# An antibody Fv against peptidyl-tRNA hydrolase

The starting design is an antibody Fv modelled against peptidyl-tRNA hydrolase from Methanosarcina acetivorans, with CDR-H3 lying along a target strand and CDR-L2 against a helix.

Target sequence: MSEYKQCIVTRDDLKLSKGKFAVQVAHAALSAAEWASKSDLEKWKEGGQKKIVLRVPTIKDLYELKEKARREGLPTALIQDAGLTEIPAGTVTVLGIGPAKEEVIDKVTRDLKLV

Starting design: VH: EVQLVESGGGLVQPGGSLRLSCAASGFTFSNYWMNWVRQAPGKGLEWVGEIKSKRDKYTTHYAESVKGRFTISRDDSKNSLYLQMNSLKTEDTAVYYCARLGPPVVPYQPVDENFGPWGQGTTVTVSS VL: DIVMTQTPLSLSVTPGQPASISCKSSQSVENEYGDTFLNWVLQKPGQSPQRLIYEAFMRQSGVPDRFSGSGSGTDFTLKISRVEAEDVGVYYCMQYFSYPTFGQGTKLEIK

Folding the sequences together gives this model.
């Protein structure tokens, strides 16, 4: 049986409190899951909703990963937090990738470091 | 479904006044800064002004071309945005759009969901 | 006020050929956190404007792969790798680093 997982990718260059960090991860997980196929979502849920939190240095790394994930047909959500800026828009904080089959996720995220 | 519907346009003489309305639905209106954008016939898009959310005390900002003549207000209980236009000039002739141009003022937002769609616009004609 | 300058102001393109639009801002539209507050917006004939590209680089959901954005600092480019008939309209860059401003628009036509 193929295993299913979701990856949440965070930025090292932001100084988020523990609470805000946790909430951003949660938002990315939910938002990305809304774009998964019904089959992938159900299999991921049946397998316990495995999530891996990874880190990258900068916002540009998140953009590159989102494009790489799109080329692999993976669901994604790029999350911004308006509370980090006053004017104009908020700041991109995290990227959700998946849920999907682990082997497809790994093509995008294999070389990234754990948080 | 996100919808923005402008109304209140019409023909008015120079020096006159007109009030535009924008009805919002399909999103939490009170979380968003709202904008007016206009487009004169055959011309490009021009930002008119913004009104912020309750978090930011409903402060407003205006393009220099309309400052002192136009006033933006909102009523969050009615999901409505307004533009009061006074001392109208012929160069104010345009289609007026209400728009979301940026994210809501909440702890998170998927970036794909923070812009548009715009409404169909309402036409203001200022001529003698 | 941040002035956005587009070139060219009009394009006439044979179907299937590439198109490129330049946008220059009078000052940086990047914040201290690395966000680039630049959108590319398309207004098709008779329609309200729609966003194509956000954060200078990222395609809005539903936008075809033939559209791509690039640039940094004050210089930005929208590219269409293969123009199709449905791409006709006026393209605007806009910034929202400060109070929003738009470029003059670039009208794309099929020749």
């Amino acid at each position: 049986m193929s295993e299913y997982k979701q990856c949440i990718v965070t930025r090292d260059d932001l100084k988020l409190s523990k609470g805000k960090f946790a909430v951003q991860v949660a938002h990315a997980a939910l938002s990305a899951a809304e774009w998964a196929s019904k089959s992938d979502l159900e299999k991921w849920k049946e397998g316990g909703q495995k999530k891996i939190v990874l880190r990258v240095p900068t916002i540009k790394d998140l953009y590159e990963l989102k494009e790489k994930a799109r080329r692999e047909g993976l669901p994604t959500a790029l999350i911004q937090d308006a509370g980090l800026t006053e004017i104009p828009a908020g700041t991109v904080t995290v990227l959700g990738i998946g849920p999907a089959k682990e082997e497809v996720i790994d093509k995008v995220t294999r070389d990234l470091k754990l948080v | 479904e996100v919808q923005l519907v402008e109304s209140g346009g019409g023909l008015v003489q120079p020096g006159g006044s007109l009030r535009l309305s924008c009805a919002a639905s399909g999103f939490t209106f009170s979380n968003y800064w709202m904008n007016w954008v206009r487009q004169a016939p055959g011309k490009g898009l021009e930002w008119v002004g913004e009104i912020k959310s309750k978090r930011d005390k409903y402060t407003t900002h205006y393009a220099e071309s309309v400052k002192g003549r136009f006033t933006i207000s909102r009523d969050d209980s009615k999901n409505s945005l307004y533009l009061q236009m006074n001392s109208l000039k012929t160069e104010d002739t345009a289609v007026y759009y209400c728009a979301r141009l940026g994210p809501p003022v909440v702890p998170y937002q998927p970036v794909d969901e923070n812009f548009g769609p715009w409404g169909q616009g309402t036409t203001v004609t200022v001529s003698s | 006020d941040i002035v956005m300058t587009q070139t060219p102001l009009s394009l006439s393109v044979t179907p299937g050929q590439p198109a490129s639009i330049s946008c220059k801002s009078s000052q940086s539209v990047e914040n201290e956190y690395g966000d680039t507050f630049l959108n590319w917006v398309l207004q098709k004939p008779g329609q309200s404007p729609q966003r194509l590209i956000y954060e200078a680089f990222m395609r809005q959901s539903g936008v075809p792969d033939r559209f791509s954005g690039s640039g940094s600092g004050t210089d930005f480019t929208l590219k269409i790798s293969r123009v199709e008939a449905e791409d006709v309209g006026v393209y605007y860059c806009m910034q929202y680093f400060s109070y929003p401003t738009f470029g003059q628009g670039t009208k794309l036509e099929i020749k």

VH Gln109 and Val111 form backbone hydrogen bonds with target strand residues Gln80 and Leu78, respectively. CDR-L2 covers target Tyr63, while CDR-H1, CDR-L1 and CDR-L3 meet the target loop around Ala89. Numbering runs sequentially along each chain. All structures and binding outcomes here are computed predictions, not measurements.

## The antibody loops around target Gln80 and Thr91

Q: What do VH Pro107Tyr and VL Asp35Met do together?

A: Computed binding probably goes down. VH Tyr107 gains a backbone hydrogen bond to target Ala82 and packing against Leu84. VL Met35 rests on target Gln80 and Thr91 but loses the aspartate's hydrogen bonds to Thr91 and the Val92 backbone. The pose also shifts, and neither mutation can be blamed alone.

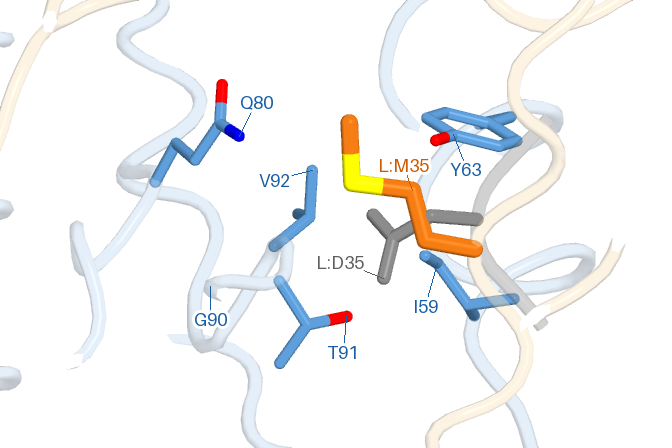
VL Asp35Met near target Gln80, Thr91 and Val92, with the old side chain gray, the new one orange and target residues blue. In every panel, a dashed line is a polar contact in that particular model; a bond that most other predictions lack is treated as absent in the text.

Q: How does VL Asp35Thr compare with the starting design?

A: It is about level by the score. In a shifted pose, this CDR-L1 threonine loses the hydrogen bond to target Thr91 but keeps the packing there and the bond to the Val92 backbone. A small polar side chain may suffice.

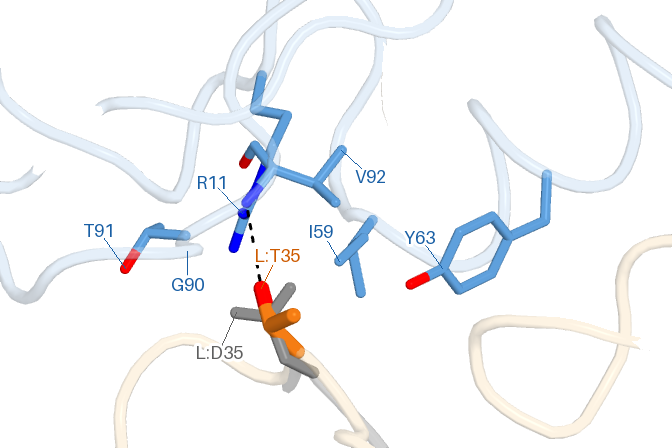
VL Asp35Thr near target Thr91 and Val92.

Q: What follows from VH Pro103Met with VH Val105Phe?

A: Computed binding hardly changes. The proline's packing against target Gln80 and Ala89 disappears, and neither new CDR-H3 residue holds a contact. The pose moves and VH Arg55 reaches target Ala82 and Leu84, perhaps compensating.

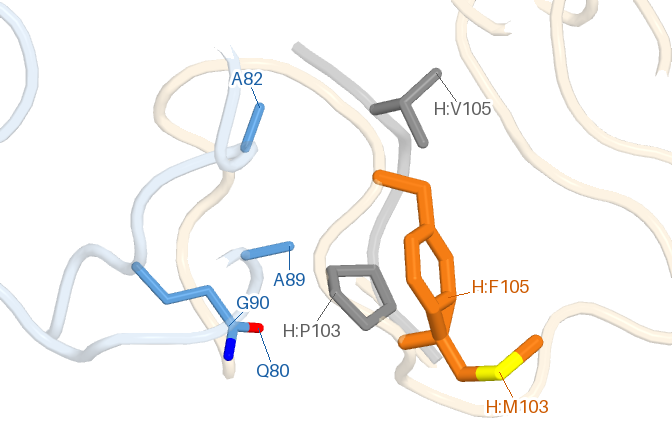
VH Pro103Met and Val105Phe with target Gln80, Ala82, Ala89 and Gly90.

Q: How does VH Asn114Thr fare?

A: It is inferior by the score. The CDR-H3 asparagine hydrogen-bonds to target Gln80, whereas threonine makes no lasting contact, plausibly because its polar group has less reach.

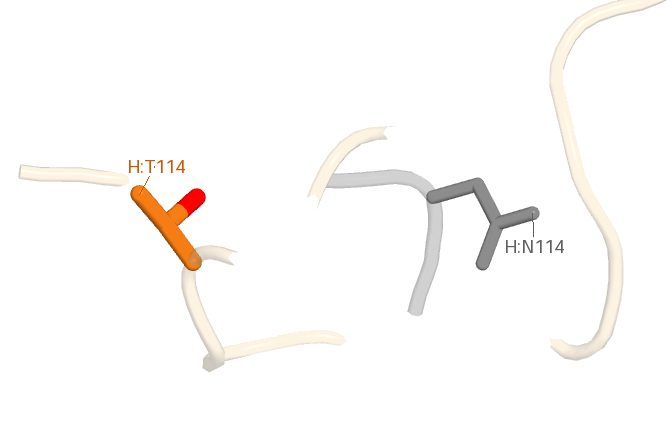
VH Asn114Thr, with the old binder overlaid on the new pose and no target residue near enough to draw.

Q: And VL Tyr96Asn, in CDR-L3?

A: Computed binding goes down. Tyrosine rests against target Ala89, while asparagine only grazes Pro88 and Ala89. These nonpolar loop residues seem better matched by a broad ring than by a small amide.

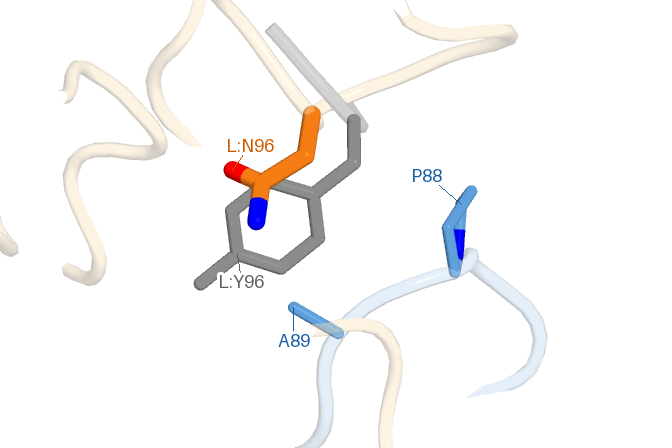
VL Tyr96Asn beside target Pro88 and Ala89.

## The target strand and the His27 helix

Q: What is the effect of VH Val111Leu?

A: Computed binding stays about the same. Leucine keeps valine's backbone bond to target Leu78 and its packing against Leu78 and Gln80, as suits an exchange of similar hydrophobic residues.

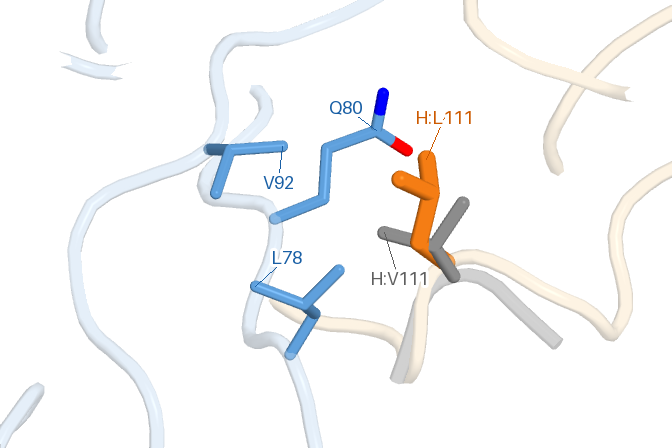
VH Val111Leu with target Leu78, Gln80 and Val92.

Q: What happens with VH Pro107Asp and VH Tyr108Gly?

A: Computed binding goes up, and this variant becomes the running best. Where proline only brushed the target, aspartate forms a salt bridge with target Lys20 and hydrogen bonds to Gln24, His27 and the Ala82 backbone, despite the like charge of nearby Asp81. Glycine gives up tyrosine's packing against target His27 but may free the loop to bend. This pair alone cannot show which mutation matters.

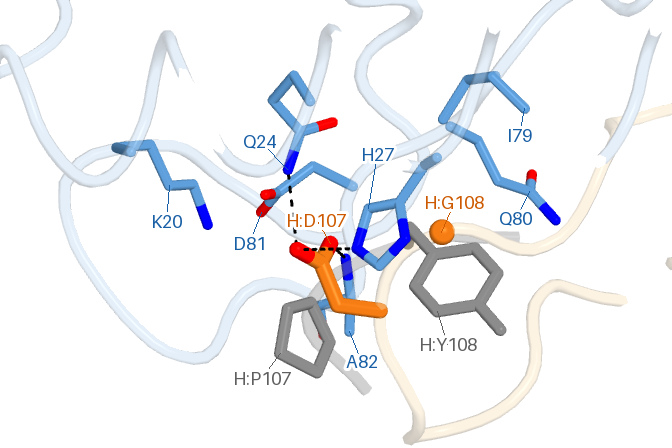
VH Pro107Asp and Tyr108Gly among target Lys20, Gln24, His27, Asp81 and Ala82.

Q: With both carried forward, what does VH Val111Thr do?

A: The variant is inferior by the score. Threonine keeps the backbone bond to target Leu78 and still meets Gln80, but no longer packs against Leu78. A hydroxyl in place of a methyl probably suits that hydrophobic neighbour poorly.

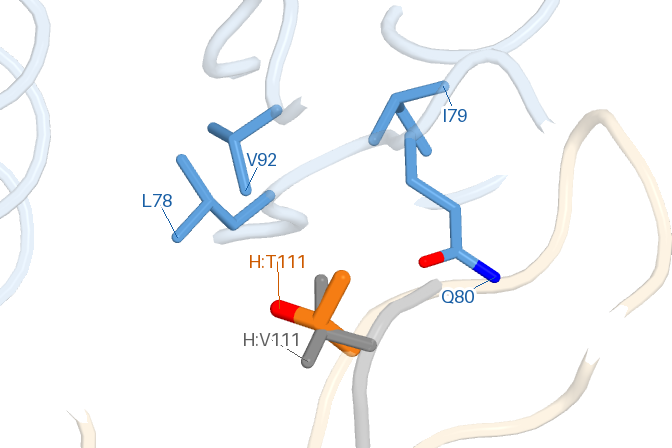
VH Val111Thr beside target Leu78, Ile79 and Gln80.

Q: How about VH Lys57Ser with VH Val111Ile?

A: Computed binding holds roughly steady. Neither lysine nor serine at this CDR-H2 position has a stable contact. Isoleucine retains the backbone bond and packing at target Leu78, though not the packing at Gln80.

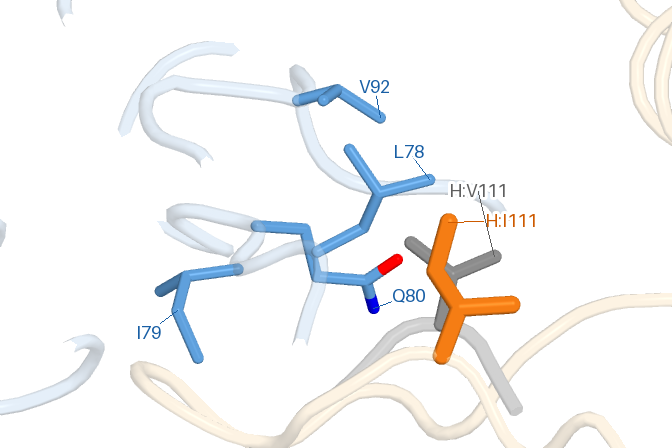
VH Val111Ile beside target Leu78, Gln80 and Val92.

Q: What comes of VH Lys57Gly with VH Asp107Pro?

A: By the score, little changes. VH position 57 still has no stable contact, and proline surrenders the aspartate's salt bridge and hydrogen bonds. Those bonds may be worth less than they appear, since polar groups must shed water to form them.

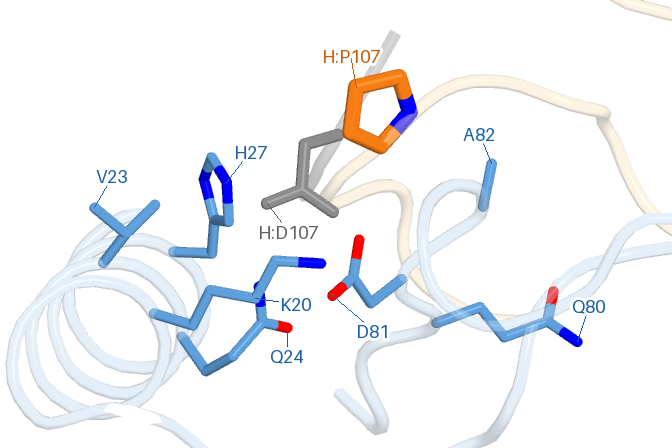
VH Asp107Pro near target Lys20, Gln24, His27 and Ala82.

Q: How do VH Asn114Gln and VL Gly34Met fare?

A: Computed binding goes down. Glutamine loses the asparagine's hydrogen bond and packing with target Gln80, while the CDR-L1 methionine only skims target Arg11, Asp13 and Ile59. Together with VH Asn114Thr, this suggests that asparagine's exact reach matters, though the methionine may share the blame.

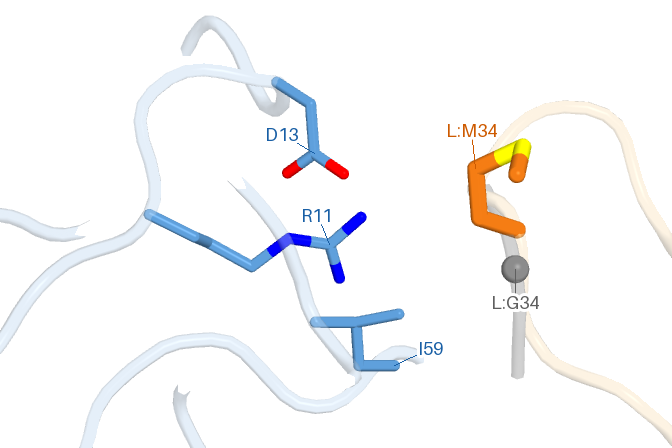
VL Gly34Met near target Arg11, Asp13 and Ile59.

Q: What does VH Asp107Pro do alone?

A: It roughly ties with the running best, which keeps its aspartate. Proline replaces that residue's polar network with a backbone hydrogen bond to target Gln24. This variant differs from the start only by VH Tyr108Gly, so the glycine probably accounts for the earlier gain.

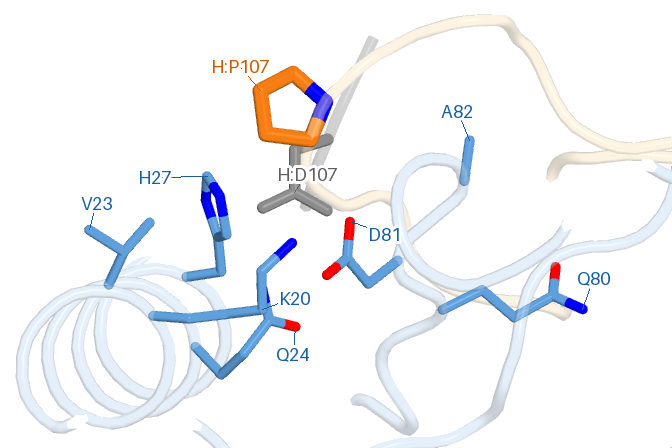
VH Asp107Pro with target Gln24, His27, Asp81 and Ala82.

## CDR-H3 between target Trp35 and Leu78

Q: What is the result of VH Gln109Ile with VH Phe115Glu?

A: The pair is superior by the score, and both join the running best. Isoleucine loses the backbone bond to target Gln80, and VH position 115 has no stable contact before or after, so their own contacts do not explain the gain. Elsewhere, VH Glu113 gains a hydrogen bond to target Trp35 and VH Pro110 meets target Ala77, suggesting that the loop settles differently.

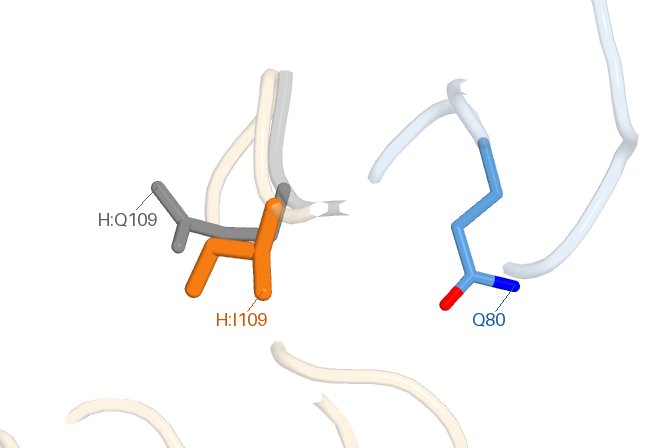
VH Gln109Ile beside target Gln80.

Q: Where do VH Asn31His and VH Gly108Tyr lead?

A: Computed binding goes down sharply. VH position 31, in CDR-H1, holds no contact either way. Unlike glycine, tyrosine hydrogen-bonds to target Ser31 and packs against Ser31 and Glu34, but the pose shifts and VH Asp107 loses its bond to target Gln24 and packing against His27. The ring may displace the loop, although its effect is not isolated.

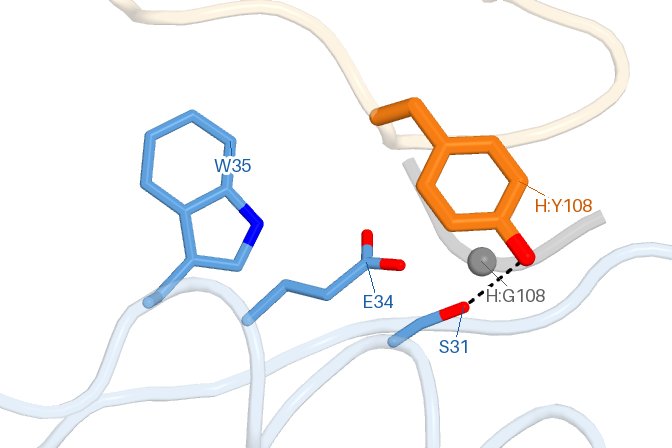
VH Gly108Tyr near target Ser31, Glu34 and Trp35, with the old binder overlaid on the new pose.

Q: What does VH Val111Ile do on its own?

A: Computed binding goes up slightly, and the mutation is carried forward. The backbone bond to target Leu78 and packing against Leu78 and Gln80 persist. The extra carbon may fill the site a little better, though no gain showed in the earlier pairing with VH Lys57Ser.

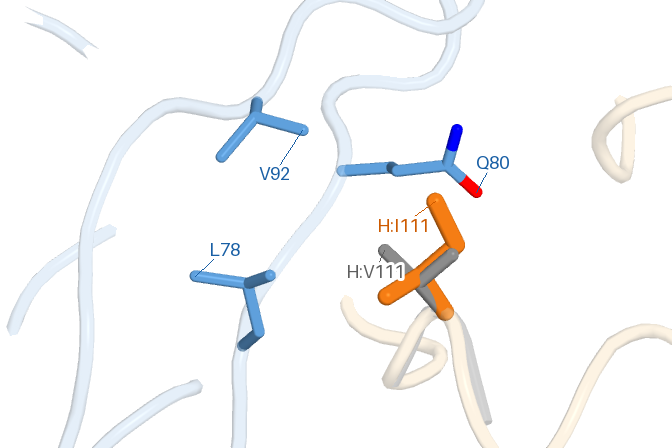
VH Val111Ile with target Leu78, Gln80 and Val92.

Q: How do VH Gly108Phe and VH Ile111Leu compare with the running best?

A: They are far inferior by the score. Leucine preserves isoleucine's contacts. Phenylalanine presses on target His27 and Ile79, which glycine only brushed, while VH Asp107 again loses its bond to target Gln24. Since leucine was tolerated earlier, the ring is the likelier cause.

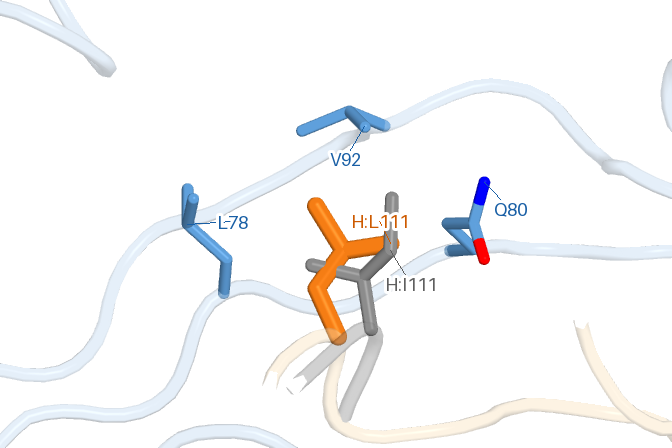
VH Ile111Leu with target Leu78, Gln80 and Val92.

## The whole interface

The best design overall carries VH Pro107Asp, Tyr108Gly, Gln109Ile, Val111Ile and Phe115Glu, all in CDR-H3. It is far superior to the start by the score, and its interface is predicted with moderate confidence.

Final design: VH: EVQLVESGGGLVQPGGSLRLSCAASGFTFSNYWMNWVRQAPGKGLEWVGEIKSKRDKYTTHYAESVKGRFTISRDDSKNSLYLQMNSLKTEDTAVYYCARLGPPVVDGIPIDENEGPWGQGTTVTVSS VL: DIVMTQTPLSLSVTPGQPASISCKSSQSVENEYGDTFLNWVLQKPGQSPQRLIYEAFMRQSGVPDRFSGSGSGTDFTLKISRVEAEDVGVYYCMQYFSYPTFGQGTKLEIK

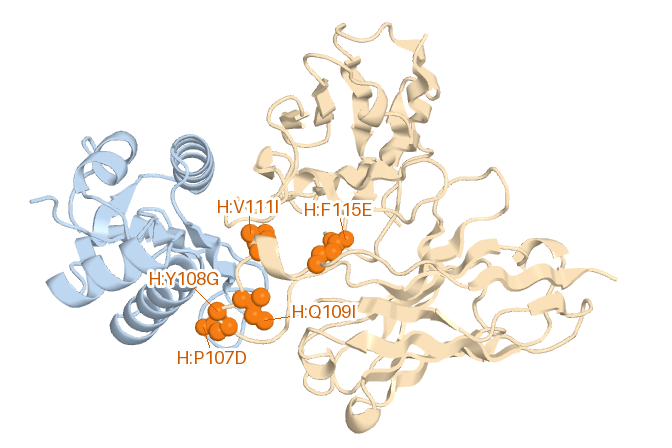
The final complex, with the target pale blue, the binder pale orange and side chains that differ from the start as orange spheres.

Along the target strand, the predictions favor a hydrophobic residue at VH 111 against Leu78, with isoleucine narrowly preferred, and asparagine at VH 114 to reach Gln80. They favor glycine at VH 108, while VH 107 accepts aspartate or proline. VH Ile109 and Glu115 are supported only as a pair.

On VL, they favor tyrosine at 96 near target Ala89 and a small hydrogen-bonding residue at 35 facing the target Val92 backbone. VL Glu55, Phe57, Met58 and Arg59 meet the target helix around Tyr63 and Glu67 in both the starting and final designs, but no variant tests them.

The predictions argue against aromatic bulk at VH 108, polar threonine at VH 111, and replacing VH Asn114 or shrinking VL Tyr96 to asparagine. Against this target, how CDR-H3 sits as a whole appears to matter more than added contacts from any one side chain.